The target is the sulfurtransferase TusA from Hyphomicrobiales.

Target sequence: MTAPDTSEPGQHLDLRGLKCPLPVLRSRKALTELKPGTVLVVEASDPMSVIDIPHMCNEDGHTLLAQDKTGDSLRFTIRRGAQKNEG

Starting minibinder sequence: DPDDEGWTQEELEREFRKMYGDEDKYERYVLKVLEEKGEKADEFIEKVLEAASGVQREVAERVVKKYRAR

Every structure and binding effect described here comes from computation, and none was measured.

The first trial made two replacements in the binder, M19L and Y29N. M19, in helix 1, lay against the target's V24, R28, D52, H55 and M56, while Y29, in helix 2, touched target I51, P54 and H55. Carrying both, the binder was predicted to bind much like the start, which remained the working design. L19 lost D52 but gained a backbone hydrogen bond to H55, and N29 hydrogen-bonded to H55 while giving up I51 and P54. New polar contacts may have offset the lost packing.

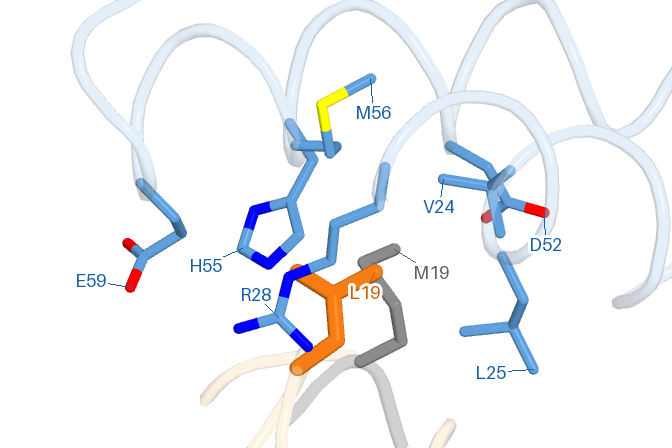
M19L is shown with the old side chain in gray, the new one in orange, and target residues including V24, R28, H55 and M56 in blue. The close-ups each come from a single predicted structure, whose polar contacts are dashed; a bond that most other predictions lack is treated as absent in the text.

Trial 2 was Y20M, in binder helix 1, where the tyrosine had touched target P21 and hydrogen-bonded to D52. With methionine, the binder was expected to attach far more firmly, and this became the working design. M20 made neither old contact, forming a backbone hydrogen bond to target H55 instead. Elsewhere, binder E5 reached target R26, and binder W7 traded target K29 for L22. A slim, flexible side chain perhaps let the binder settle in a way the ring had prevented.

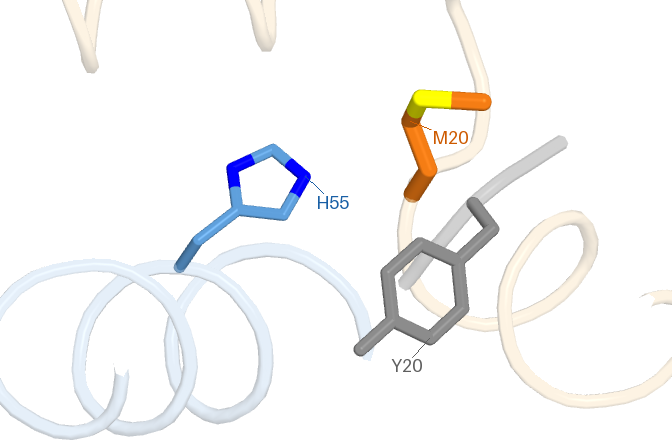
Y20M is shown near target H55, with the old binder laid onto the new pose.

Trial 3 paired E5Q, in the binder's opening loop, with Q56I, in helix 4. E5 had rested against target R26, and Q56 against target C20 and M48. By prediction, the pair left binding about as it was, and neither was kept. Q5 added target K29, and I56 exchanged M48 for P21, so the contacts seem to have been rearranged with little net effect.

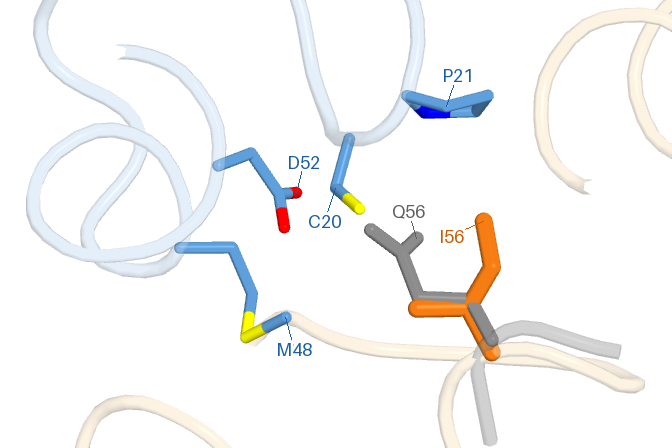
Q56I is shown among target C20, P21, M48 and D52.

Trial 4 made the replacement Y29Q in binder helix 2, where the tyrosine by now touched only target I51. This binder was computed to bind better than the working design and took its place. Q29 still touched I51, while binder V33 reached target V50 and binder A52 reached target M48. Since the earlier, paired asparagine had brought no gain, simply removing the ring may not be enough; glutamine possibly suited the way the binder now sat.

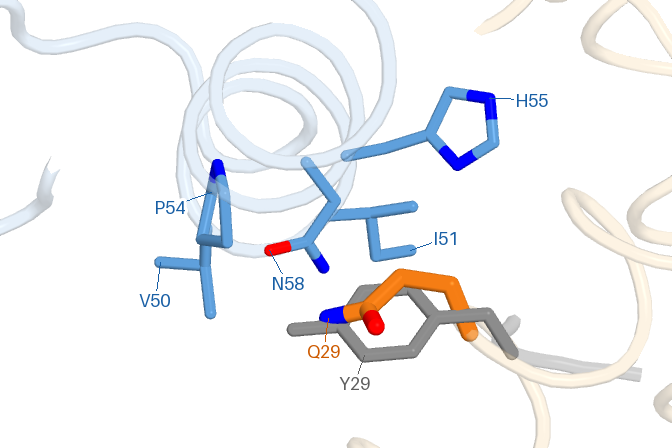
Y29Q is shown with target V50, I51, P54, H55 and N58.

Trial 5 combined E15W and Q56Y. In binder helix 1, E15 had touched target L25, while binder Q56 sat among target C20, P21 and M48 and hydrogen-bonded to D52. Carrying both, the binder was predicted to attach far less firmly, and the pair was dropped. The variant could not be placed reliably on the target, so its contacts are unknown. The bulky rings may have crowded the interface, though neither can be blamed alone.

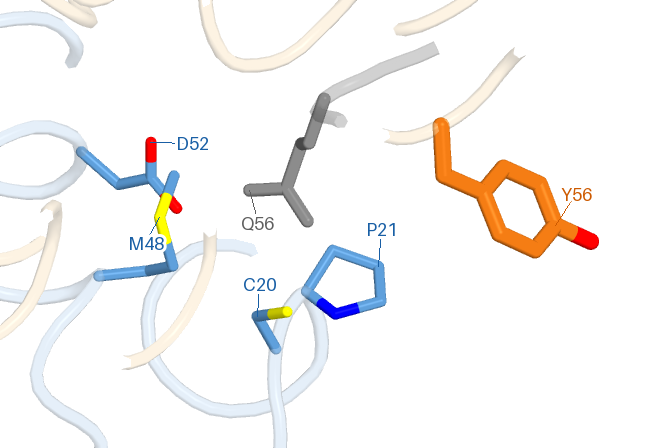
Q56Y is shown by target C20, P21, M48 and D52, with the variant laid onto the earlier design's pose.

Trial 6 was A51V, in binder helix 3, where alanine touched target P47. The replacement left modelled binding essentially unchanged and was not kept. Valine met the same proline, while the neighboring binder A52 lost target M48. The extra nonpolar bulk apparently found nothing more to cover.

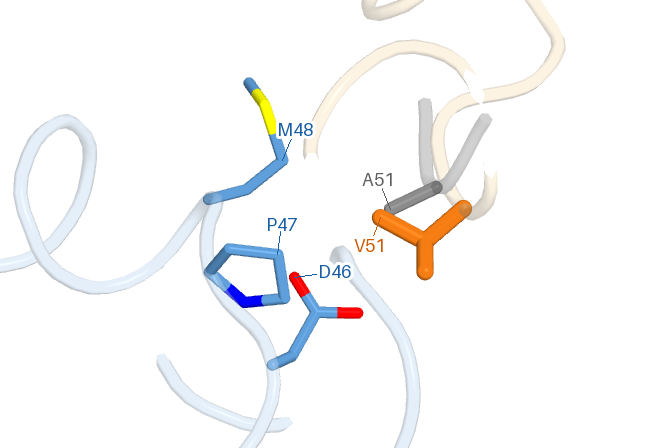
A51V is shown beside target D46, P47 and M48.

Trial 7 reversed a charge in binder helix 3 with K47E. The lysine had lain against target P47, close to the similarly positive target K69. With glutamate, the binder was predicted to bind like the working design, which stayed. E47 kept P47 and removed the like-charge pairing, but binder K25 lost its salt bridge to target E59. Either these effects cancelled or both were minor.

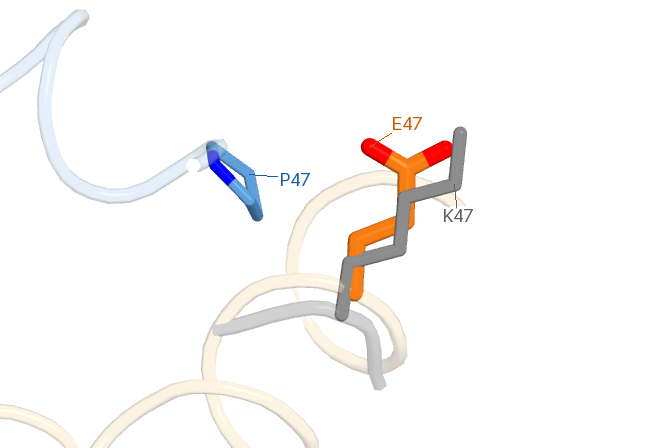
K47E is shown next to target P47.

Trial 8 changed the binder's first residue with D1S. The aspartate had made no lasting contact with the target. Carrying serine, the binder was expected to attach more firmly, and it became the working design. Serine made no lasting contact either, so the contacts do not explain the gain.

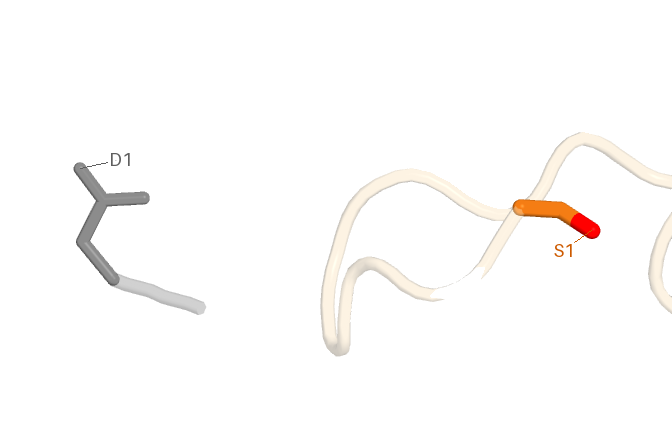
D1S is shown with the old binder laid onto the new pose and no target residue close enough to draw.

Trial 9 shortened an acidic side chain in the binder's opening loop with E5D. The glutamate had only grazed target R26. In the prediction, this left binding about where it stood, and E5 was retained. D5 did form a salt bridge with R26, but such a pair on a loop may gain little over leaving both charges in water.

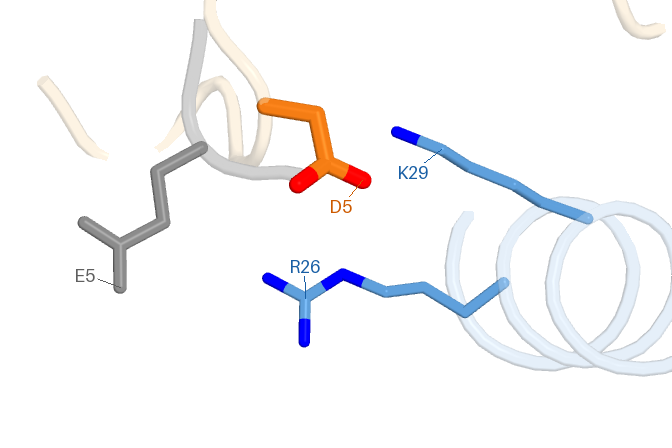
E5D is shown with target R26 and K29.

Trial 10 brought together D4Y, in the same loop, and V63A, in binder helix 4. D4 had brushed target R26, and V63 had no consistent target contact. The binder carrying both was computed to bind better than the working design, and both were carried forward. Y4 spread across target L22, L25 and R26. Binder F16 gained target V24 and D52, while binder W7 lost target L25. A ring covering the leucines is a plausible reason, but its effect was not separated from that of V63A.

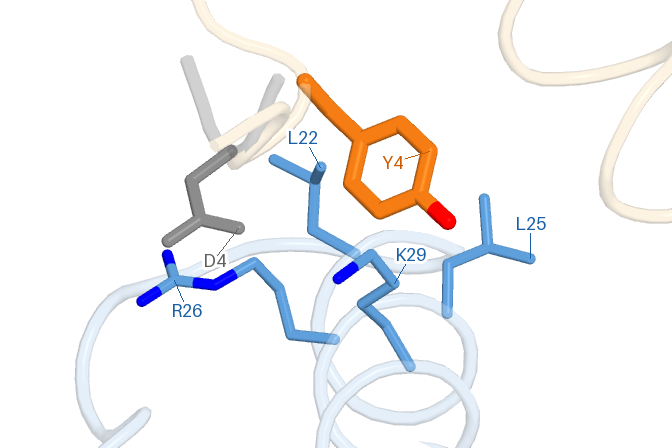
D4Y is shown with target L22, L25, R26 and K29.

Trial 11 was K25D, in binder helix 2, where lysine made only glancing contact with target H55 and E59. The binder was predicted to attach with about equal firmness, and the working design stood. D25 put a negative charge near that of E59, seemingly at little cost, perhaps because water screens this edge of the interface.

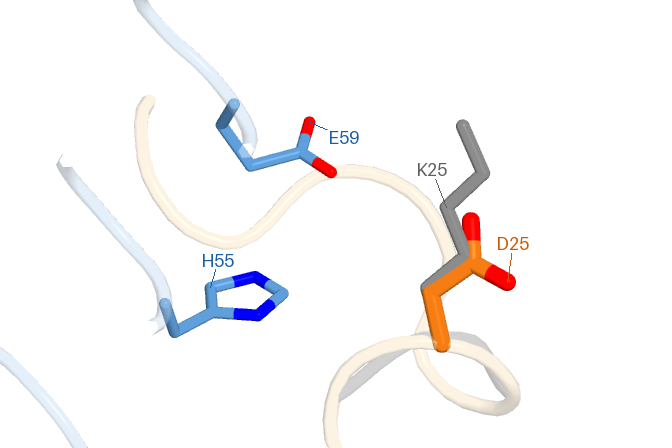
K25D is shown near target H55 and E59.

Trial 12 made the replacement M20I in binder helix 1, where methionine had a backbone hydrogen bond to target H55. It weakened predicted binding and was set aside. I20 kept that bond, though the distant binder D3 lost its packing against target R26. The local contacts do not explain the loss, but isoleucine branches next to the backbone and may fit this helix less easily than methionine.

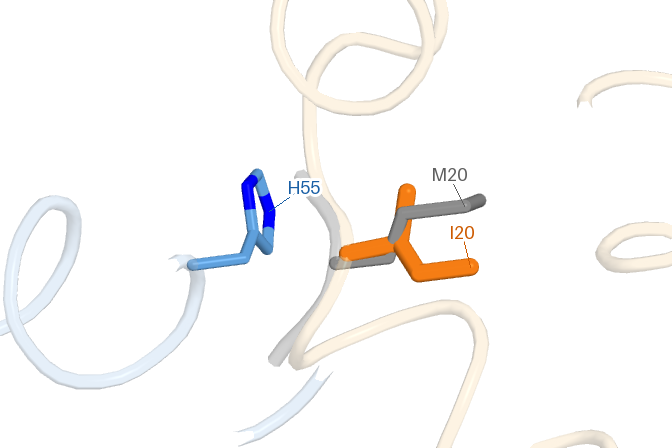
M20I is shown beside target H55.

Trial 13 was V33Y, in binder helix 2, where valine rested on target I51. Carrying tyrosine, the binder was modelled as binding worse than the working design, so valine stayed. Y33 touched both V50 and I51, but binder Q56 lost target C20. The larger side chain may have nudged the binder away from a better fit.

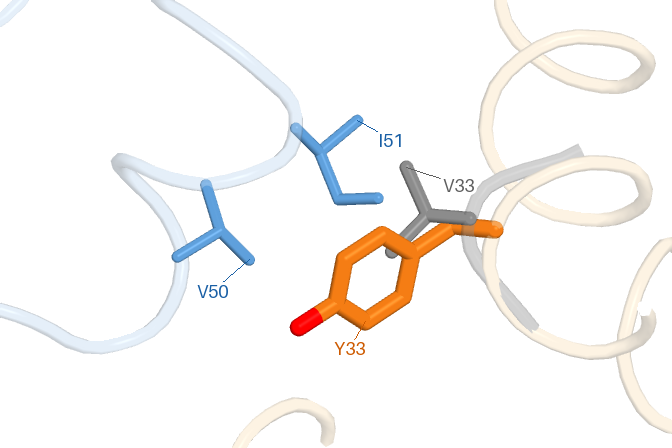
V33Y is shown with target V50 and I51.

Trial 14 added a hydroxyl in binder helix 1 with F16Y. The phenylalanine had nestled against target P21, V24 and D52. The binder was expected to attach less firmly, and the replacement was dropped. Y16 kept those neighbors and hydrogen-bonded to D52, but binder Q56 lost its own bond to that aspartate, and binder M19 lost target H55. The hydroxyl probably displaced an existing partner while adding polarity to a largely nonpolar spot.

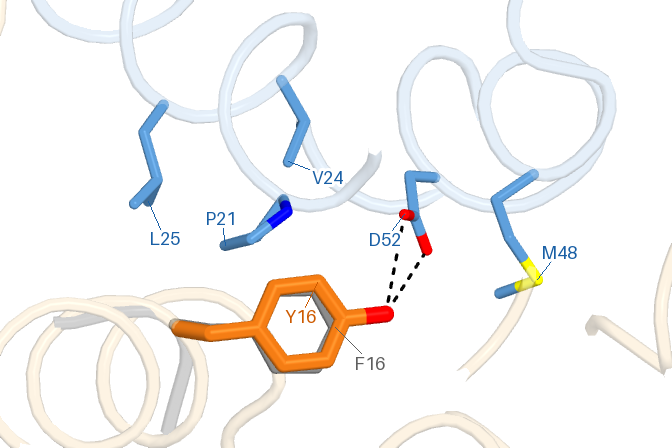
F16Y is shown among target P21, V24, L25, M48 and D52.

Trial 15 combined M20F and Q56R. Binder M20 had its backbone bond to target H55, and binder Q56 touched target C20 and M48 and hydrogen-bonded to D52. Together the replacements greatly weakened computed binding, and neither was kept. Yet F20 lay against target H55, M56 and E59, and R56 formed a salt bridge with D52. Position 56 lost M48, binder M19 lost H55, and other helix 1 contacts shifted. That suggests the larger residues disturbed the overall fit, although their shares cannot be separated.

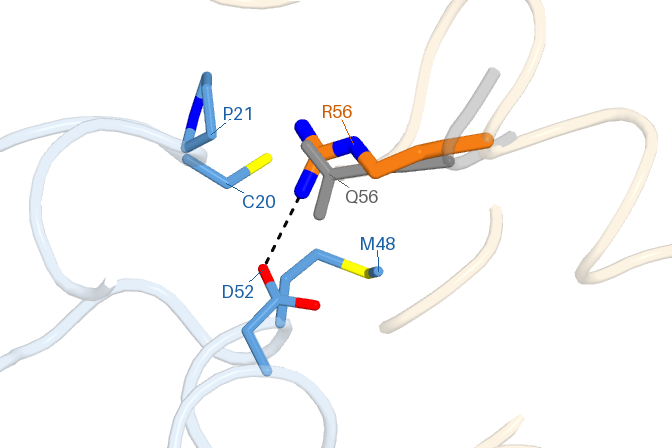
Q56R is shown with target C20, P21, M48 and D52.

Trial 16 was K47A, in binder helix 3, where lysine still touched target P47 and sat near target K69. The binder was predicted to bind like the working design, which was retained. Alanine kept the proline contact without the charge. Taken with K47E, this suggests that the repulsion mattered little.

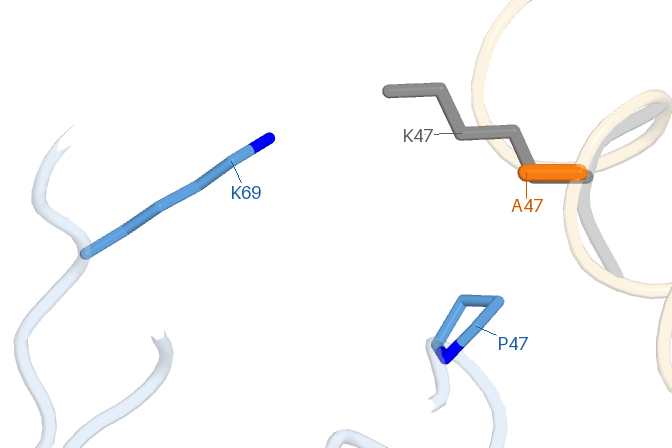
K47A is shown near target P47 and K69.

Trial 17 made the replacement F44S in the same binder helix, where the ring had covered target V50 and I51. Carrying serine, the binder was expected to attach far less firmly, so F44 stayed. S44 had no stable contact with the target, and packing was also lost between binder D3 and target R26 and between binder Q56 and target C20. The ring most likely served as a hydrophobic anchor that a small polar side chain could not supply.

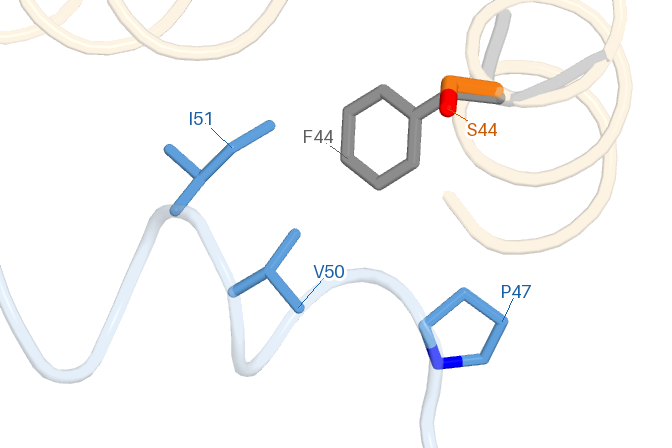
F44S is shown with target P47, V50 and I51.

Trial 18 was A52I, in the binder loop after helix 3, where alanine touched target M48. It left predicted binding much the same and was not adopted. I52 kept M48, which binder L49 also reached, while binder V48 took over target P47 from binder K47 and A51. One nonpolar arrangement seems to have replaced another of similar worth.

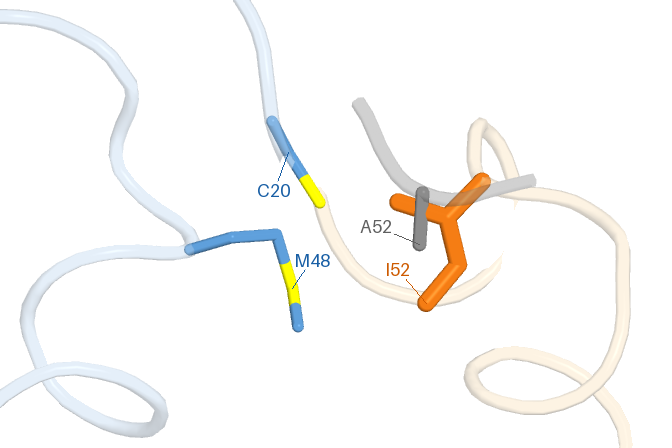
A52I is shown beside target C20 and M48.

Trial 19 was P2D, in the binder's opening loop, where proline had scarcely reached target K29. With aspartate, the binder was computed to bind like the working design, so proline remained. D2 lay against K29 without forming a salt bridge, which was probably too little to matter.

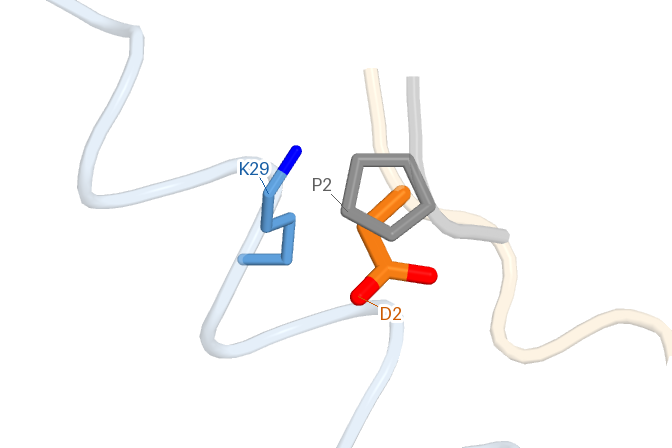
P2D is shown near target K29.

The best design overall was therefore the one from trial 10, carrying D1S, D4Y, Y20M, Y29Q and V63A. It was predicted to bind far better than the start, and its interface was modelled with confidence.

Final sequence: SPDYEGWTQEELEREFRKMMGDEDKYERQVLKVLEEKGEKADEFIEKVLEAASGVQREVAERAVKKYRAR

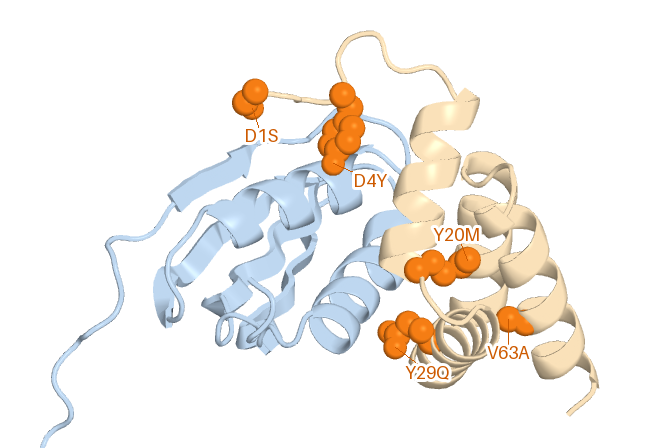
The whole final complex is shown with the target in pale blue, the binder in pale orange, and the side chains that differ from the start as orange spheres.

So what does this target want from a binder? The predictions favor nonpolar cover for target V50 and I51, with a large ring at binder position 44 and compact side chains like V30 and V33 nearby. Against target P21 and V24, they favor the binder's phenylalanine at 16 over tyrosine. Target D52 took hydrogen bonds from the neutral binder residues Y26 and Q56, and no variant that replaced Q56 improved on it. Near target H55, the preference is for flexible, unbranched side chains in the binder: methionine at 20 above all, and glutamine at 29. Binder Y4 over target L22, L25 and R26 was favored in company with A63, and serine at binder position 1 helped for reasons the contacts do not show.

The predictions argue against a small polar residue at binder position 44, tyrosine at 16 or 33, and a ring or early branch at 20. Bulky residues at 56 also call for caution, although they were tried only in pairs. Adjusting charges at binder positions 2, 25 and 47, adding a salt bridge at 5, or enlarging the alanines at 51 and 52 made little predicted difference.